Researcher: The target is an archaeal protein adenylyltransferase.

Target sequence: MLKIFNLLQPFFEDMYREISVREYAKEKKSSPPTASKILKDFNKENLLLLTKKGIYLFFRANRDNVIFKGLSKLYWQSELFKETEELHNQALFRKIVLFGSLAKSENTKDSDIDLFIDIERKKLNIKDIENKLKRKVQIHFRDSLKNPHLKKNIEKGIIIR

Starting minibinder: MSPEQREIMDELWAIWFENTDLQEKDLMANAGDGGVRLTPEEQAEIDRLHQKGRDLDREKAAL

All structures and outcomes here are computed predictions, so real binding may differ.

The first variant combines W13R and L49M. Binder Trp13, in helix 1, rests against target Arg22, Ala25 and Pro32, while Leu49, in helix 2, only grazes target Pro33. How does it fare?

Modeller: It ranks far worse than the start, which remains the incumbent, the best design so far. No reliable binding arrangement emerges. Replacing a broad aromatic ring with a positive charge beside target Arg22 is the likelier cause, though the substitutions are not separated.

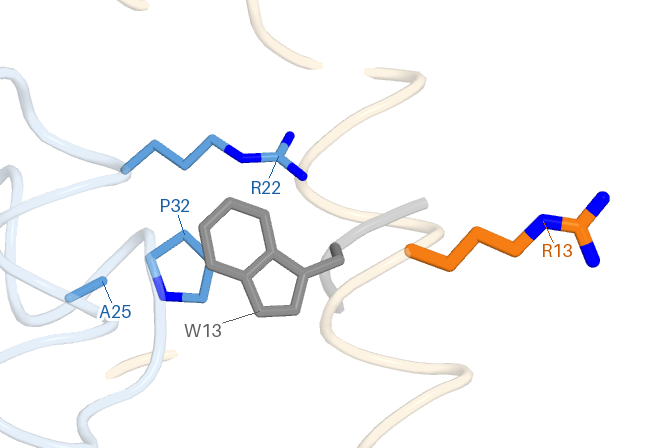
W13R is overlaid on the earlier pose, with the old side chain gray, the new one orange, and target Arg22, Ala25 and Pro32 blue. These views use one predicted model apiece and draw its polar contacts as dashes; only those that persist from model to model count as bonds in the text.

Researcher: What about N30H with D57N? Binder Asn30, late in helix 1, lies against target Lys40 and hydrogen-bonds to its backbone. Asp57, in helix 2, hydrogen-bonds to target Thr34.

Modeller: The calculation strongly disfavors the pair and cannot place the binder with confidence. Histidine changes the hydrogen-bond geometry and asparagine removes a charged acceptor, so either could loosen a polar anchor.

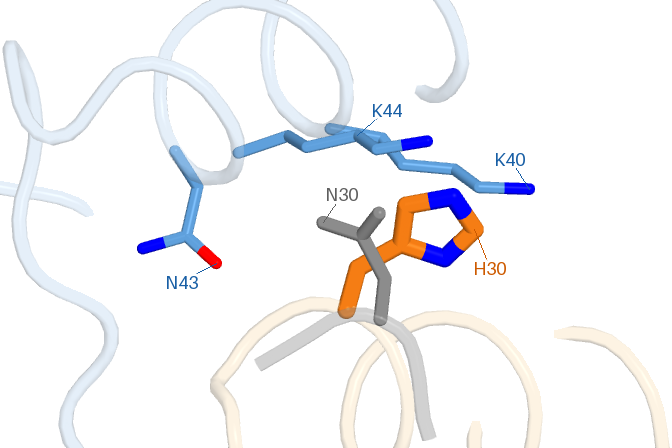
N30H is overlaid on the earlier pose beside target Lys40, Asn43 and Lys44.

Researcher: Next come E24N and H50Y. Binder Glu24, in helix 1, forms a salt bridge with target Lys52 and touches Leu57. His50, in helix 2, meets target Pro33 and Lys37.

Modeller: Predicted affinity increases greatly, and both substitutions enter the incumbent. Asn24 gives up the salt bridge but keeps target Leu57. Tyr50 retains the histidine's partners, reaches target Lys40 and hydrogen-bonds to target Ser36. Its longer, hydroxyl-tipped ring plausibly fills this site better, although Asn24 may also contribute.

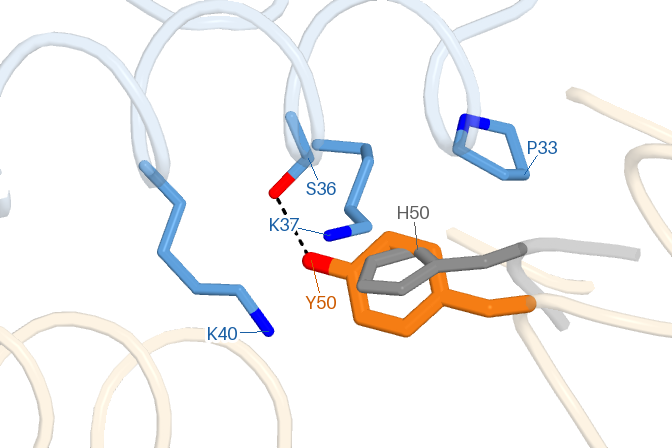
H50Y is shown with target Pro33, Ser36, Lys37 and Lys40.

Researcher: And D26E with N30Y? Binder Asp26, in helix 1, pairs with the charge of target Lys40, while Asn30 bonds to that lysine's backbone and also touches target Lys44.

Modeller: This ranks far below the incumbent. Both bonds survive, Tyr30 adds target Asn43 and Leu50, and binder Asp33 gains a salt bridge to target Lys52. However, binder Met9, Leu12 and Trp16 lose target Ser31, Pro33 and Ser36, respectively. Extra bulk at one end of the helix may dislodge the other.

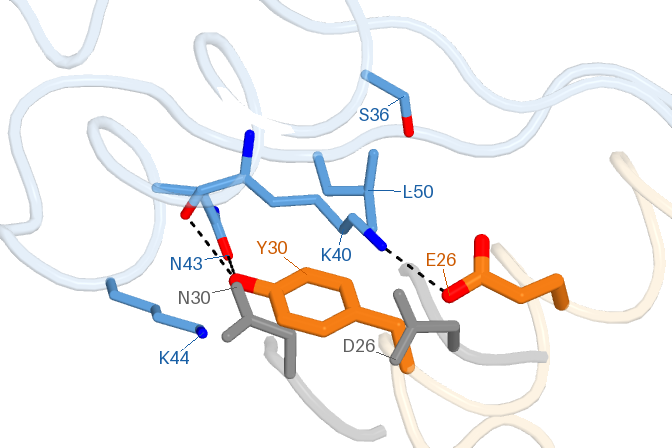
N30Y and D26E appear with target Ser36, Lys40, Asn43, Lys44 and Leu50.

Researcher: Suppose L12F accompanies D57N. Binder Leu12, in helix 1, touches target Pro33, and Asp57 now hydrogen-bonds to target Ser31 and Thr34.

Modeller: Predicted affinity decreases sharply, with no dependable pose. Both variants containing D57N fare badly, suggesting that those target hydroxyls prefer a carboxylate, but phenylalanine could also crowd the proline.

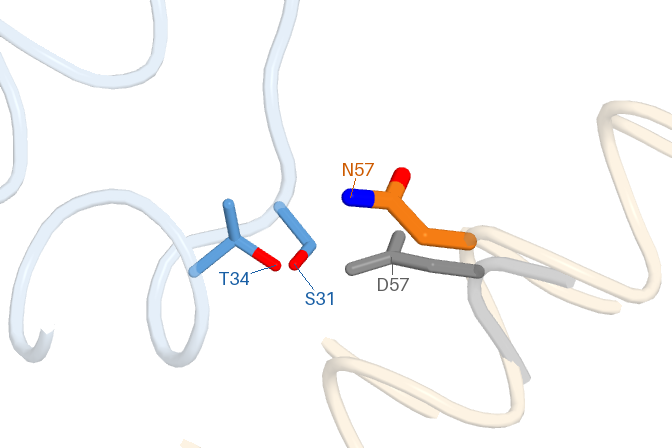
D57N is overlaid on the earlier pose near target Ser31 and Thr34.

Researcher: How do W16Y and D33L compare? Binder Trp16, in helix 1, covers target Pro32, Pro33 and Ser36. Asp33, in the binder's loop, has no steady partner.

Modeller: The variant ranks better and becomes the incumbent. Tyr16 sits against target Val21 and Pro32, Leu33 reaches target Leu50, and binder Met28 picks up target Lys52. The gain could come from the new leucine pairing, the smaller ring's fit, or both.

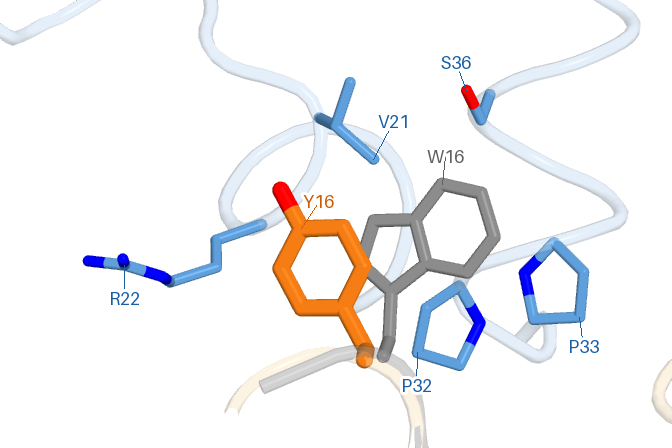
W16Y is shown among target Val21, Arg22, Pro32, Pro33 and Ser36.

Researcher: Take D26W and M28W, both in helix 1. Asp26 has its salt bridge to target Lys40, and Met28 lies along target Lys52 and Leu57.

Modeller: They are heavily disfavored, and the binder's placement becomes uncertain. Tryptophan cannot supply the charge pair, and two large rings may be too much for these sites.

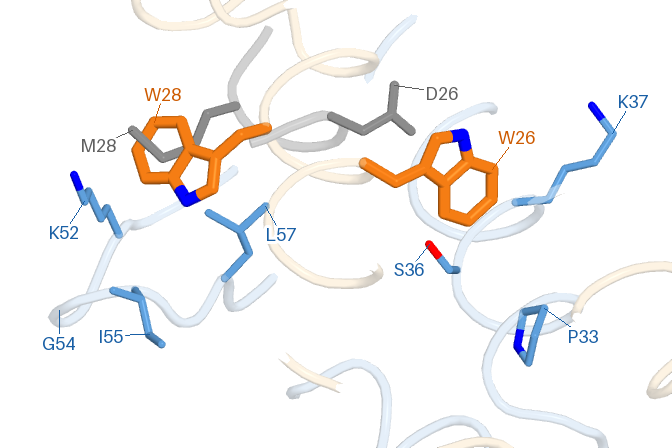
M28W and D26W appear with target residues including Ser36, Lys37, Lys52 and Leu57.

Researcher: What happens with M9H and L12A, early in helix 1? Both original residues touch target Ser31, and Leu12 also meets target Pro33.

Modeller: That variant ranks far worse and yields no trustworthy complex. Alanine is short and histidine more polar than methionine, so the pair probably strips nonpolar cover from this edge.

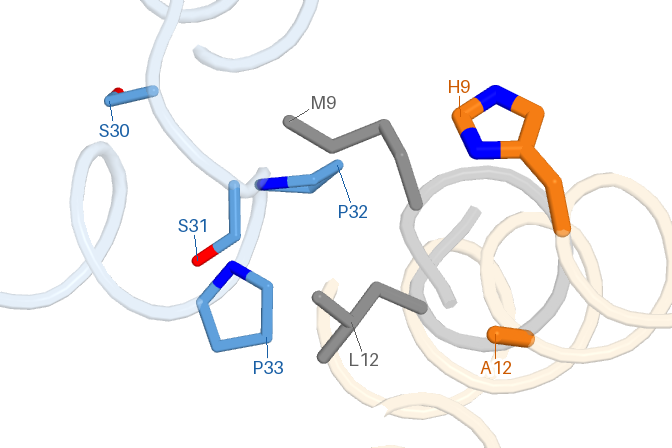
L12A and M9H are drawn beside target Ser30, Ser31, Pro32 and Pro33.

Researcher: Consider N30E with G53N. Binder Asn30 holds the backbone of target Lys40, and Gly53, in helix 2, just brushes target Pro33.

Modeller: There is a large decrease in predicted affinity, and the pose is unresolved. Glutamate's side chain cannot donate a hydrogen bond to a backbone carbonyl as asparagine's can, which may matter, though the effect of Asn53 is unknown.

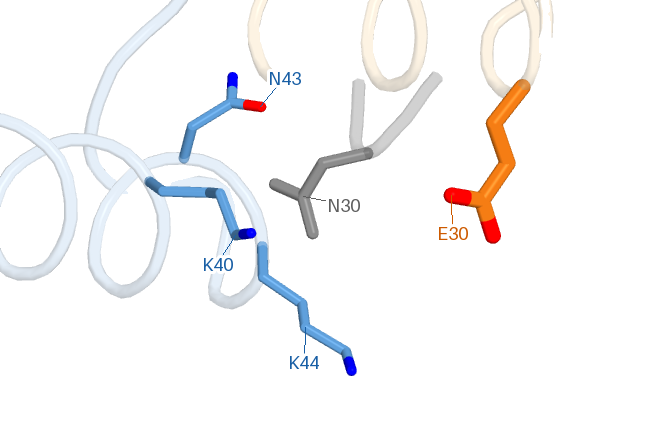
N30E is overlaid on the earlier pose with target Lys40, Asn43 and Lys44.

Researcher: And Y16L with N30Q? Binder Tyr16 contacts target Val21 and Pro32, and Asn30 has the same backbone bond.

Modeller: This ranks far worse. Leu16 keeps only target Pro32, while Gln30 touches target Lys40 and Lys44 without the backbone bond. Binder Asp57 gains a bond to the backbone of target Ser31, but binder Met9, Leu12 and Trp13 all shed contacts. Both the ring and the shorter amide may help seat helix 1.

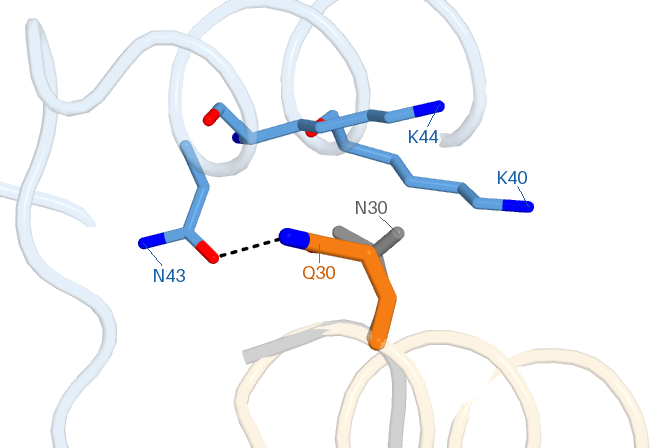
N30Q is shown with target Lys40, Asn43 and Lys44.

Researcher: Next are F17W and L27D in helix 1. Phe17 leans on target Arg22, and Leu27 nestles among target Lys40, Leu57 and Phe59.

Modeller: The calculation strongly disfavors them and finds no convincing pose. Burying a carboxylate against leucine and phenylalanine is probably costly, even with a lysine nearby. Trp17 may add to the penalty.

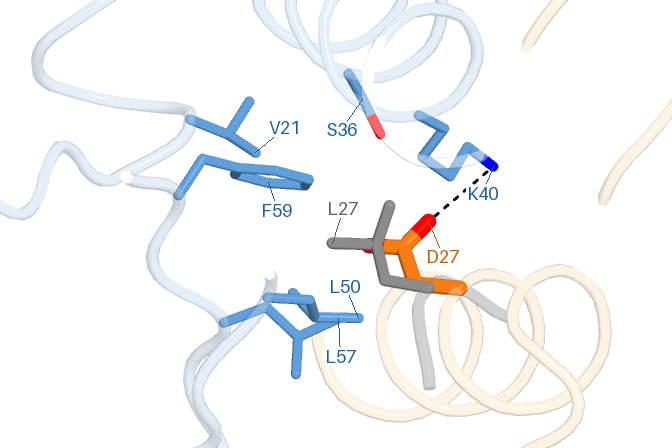
L27D appears with target residues including Lys40, Leu50, Leu57 and Phe59.

Researcher: What of Y16V with L27N? These replace the binder's ring on target Val21 and Pro32, and its leucine on target Lys40, Leu57 and Phe59.

Modeller: Predicted affinity decreases steeply, and the docking is unreliable. Even a neutral polar group may suit the greasy patch poorly, while valine has less reach than tyrosine and is a modest helix former.

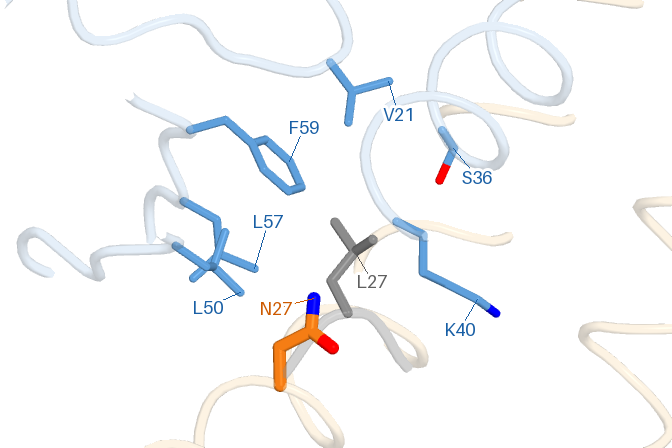
L27N is overlaid on the earlier pose near target Lys40, Leu57 and Phe59.

Researcher: How about N24Y and M28E? Binder Asn24 and Met28 both touch target Leu57, and the methionine also meets target Lys52.

Modeller: The pair ranks far worse, without a credible pose. Glutamate might seem a natural partner for the lysine, but methionine's nonpolar contact may count for more, or Tyr24 may not fit.

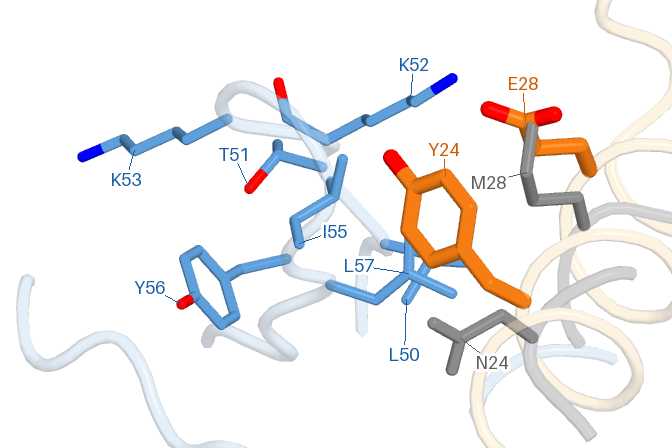
N24Y and M28E are overlaid on the earlier pose near target Lys52, Ile55 and Leu57.

Researcher: Now take F17D and Q23F, in helix 1. Phe17 lies against target Arg22, and Gln23 hardly reaches target Ser36.

Modeller: This variant is strongly favored and takes over as the incumbent. Asp17 forms a salt bridge with target Arg22, and Phe23 settles on target Pro33. Binder Tyr16 now touches that arginine, binder Thr20 hydrogen-bonds to it, and Asn30 adds a bond to target Asn43. Charge pairing and a ring against proline both make chemical sense, but their shares cannot be separated.

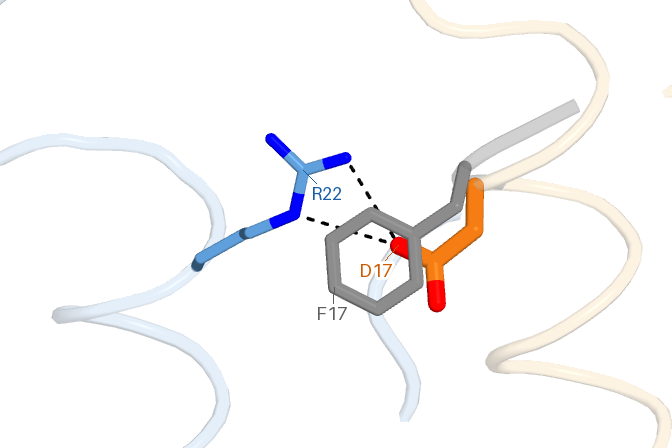
F17D is shown beside target Arg22.

Researcher: What do M9V and G53D do? Binder Met9 now touches target Ser30 and Ser31, while Gly53 skims target Pro33.

Modeller: The ranking is about the same, so the incumbent stays. Val9 has no steady partner, while Asp53 hydrogen-bonds to target Ser31 and Thr34 and touches Pro33. That proline gains binder Ile15, Tyr16 and Tyr50 but loses Leu12. Bonds from Tyr50 to target Ser36 and from Asp57 to target Ser31 disappear, so gains and losses may cancel.

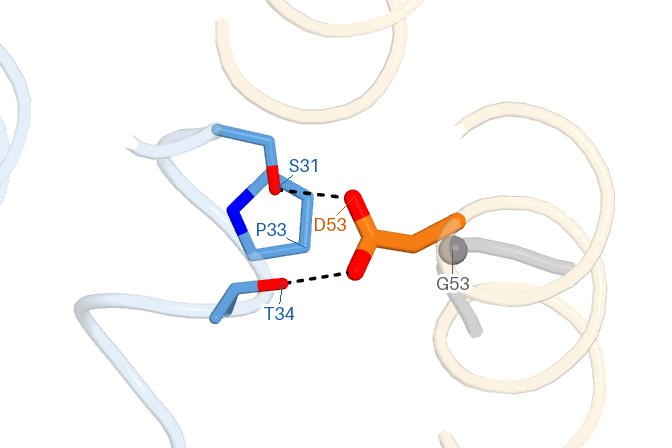
G53D appears with target Ser31, Pro33 and Thr34.

Researcher: And M9T with D17Q? Binder Met9 rests on those two target serines, and Asp17 pairs with target Arg22.

Modeller: Predicted affinity is essentially unchanged, and neither substitution is kept. Thr9 makes no lasting contact, Gln17 hydrogen-bonds to the arginine, and Tyr50 loses its bond to target Ser36. A neutral polar partner apparently serves the arginine adequately, and Met9 seems dispensable.

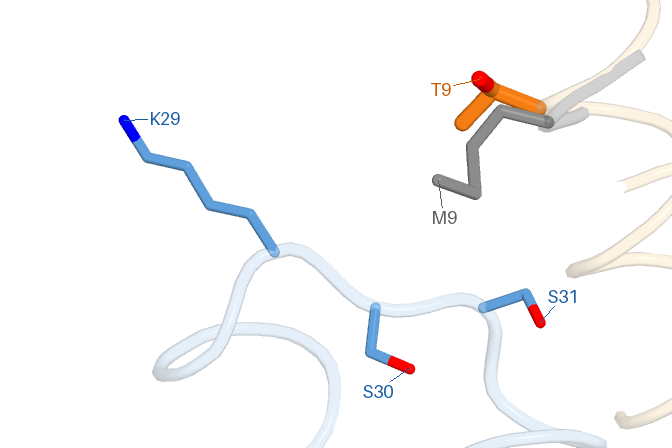
M9T is drawn near target Lys29, Ser30 and Ser31.

Researcher: Consider W13M with L27W. Binder Trp13 spans target Arg22, Ala25, Lys26 and Pro32, and Leu27 sits among target Lys40, Leu57 and Phe59.

Modeller: It ranks far worse, with no well-defined placement. Being hydrophobic seems insufficient: methionine may cover too little at one site, or tryptophan overfill the other.

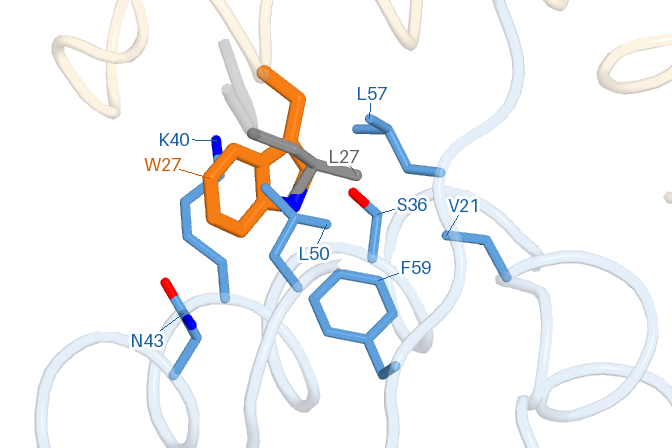
L27W is shown with target residues including Lys40, Leu50, Leu57 and Phe59.

Researcher: What about Y16R and L33K? Binder Tyr16 touches target Val21, Arg22 and Pro32, and Leu33 meets target Leu50.

Modeller: The calculation disfavors them by a wide margin. Arg16 retains only target Pro32, Lys33 scarcely reaches target Leu50, and binder Met9, Met28 and Tyr50 lose interactions. Positive charges probably suit these nonpolar spots poorly, especially on a face rich in lysine and arginine.

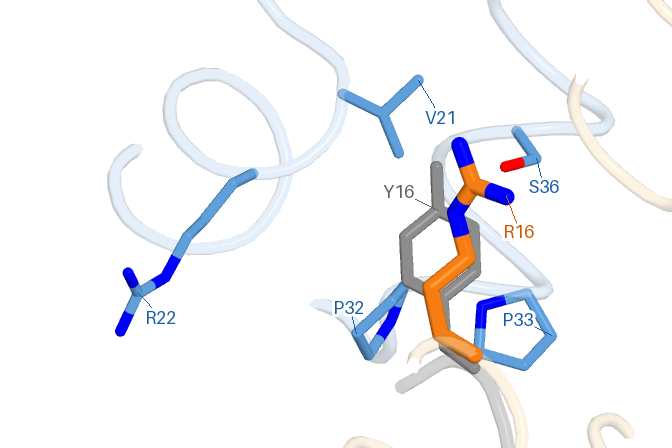
Y16R appears among target Val21, Arg22, Pro32, Pro33 and Ser36.

Researcher: Which design ranks best overall?

Modeller: The incumbent carrying W16Y, F17D, Q23F, E24N, D33L and H50Y. It ranks far better than the start, with a confidently predicted interface.

Final sequence: MSPEQREIMDELWAIYDENTDLFNKDLMANAGLGGVRLTPEEQAEIDRLYQKGRDLDREKAAL

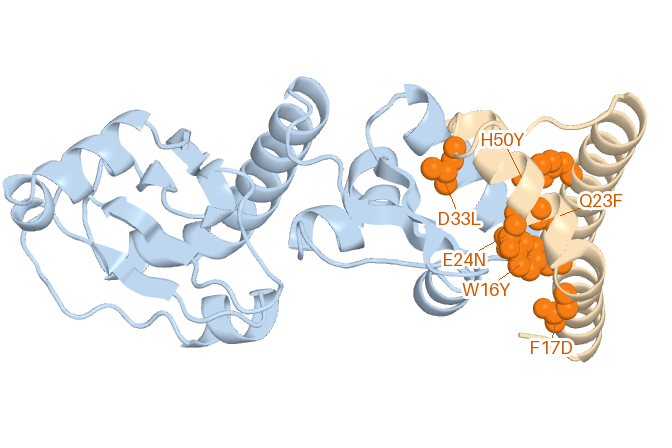
The whole complex shows the target in pale blue and the binder in pale orange, with side chains that differ from the start as orange spheres.

Researcher: What does this target want from a binder?

Modeller: Substitutions come in pairs, so individual preferences are inferences. Helix 1 carries most of the interface. There the predictions favor aromatic Trp13, Tyr16 and Phe23 around target Pro32 and Pro33. They also favor medium-sized nonpolar residues, Leu27, Met28 and the loop's Leu33, over the target strands bearing Leu50, Leu57 and Phe59.

The favored polar partners are aspartate, or perhaps glutamine, at binder position 17 for target Arg22, Asp26 for the charge of target Lys40, and Asn30 for its backbone. Helix 2 adds Tyr50 against target Ser36 and Lys37, and Asp57 for target Ser31 and Thr34. Binder position 9 tolerates smaller residues, and a salt bridge to target Lys52 appears unnecessary.

The predictions disfavor variants that put positive charge at binder positions 13, 16 or 33, remove the rings at 13 or 16, make 27 polar or oversized, or replace Asn30 or Asp57. They favor added contacts only when the rest of helix 1 stays seated.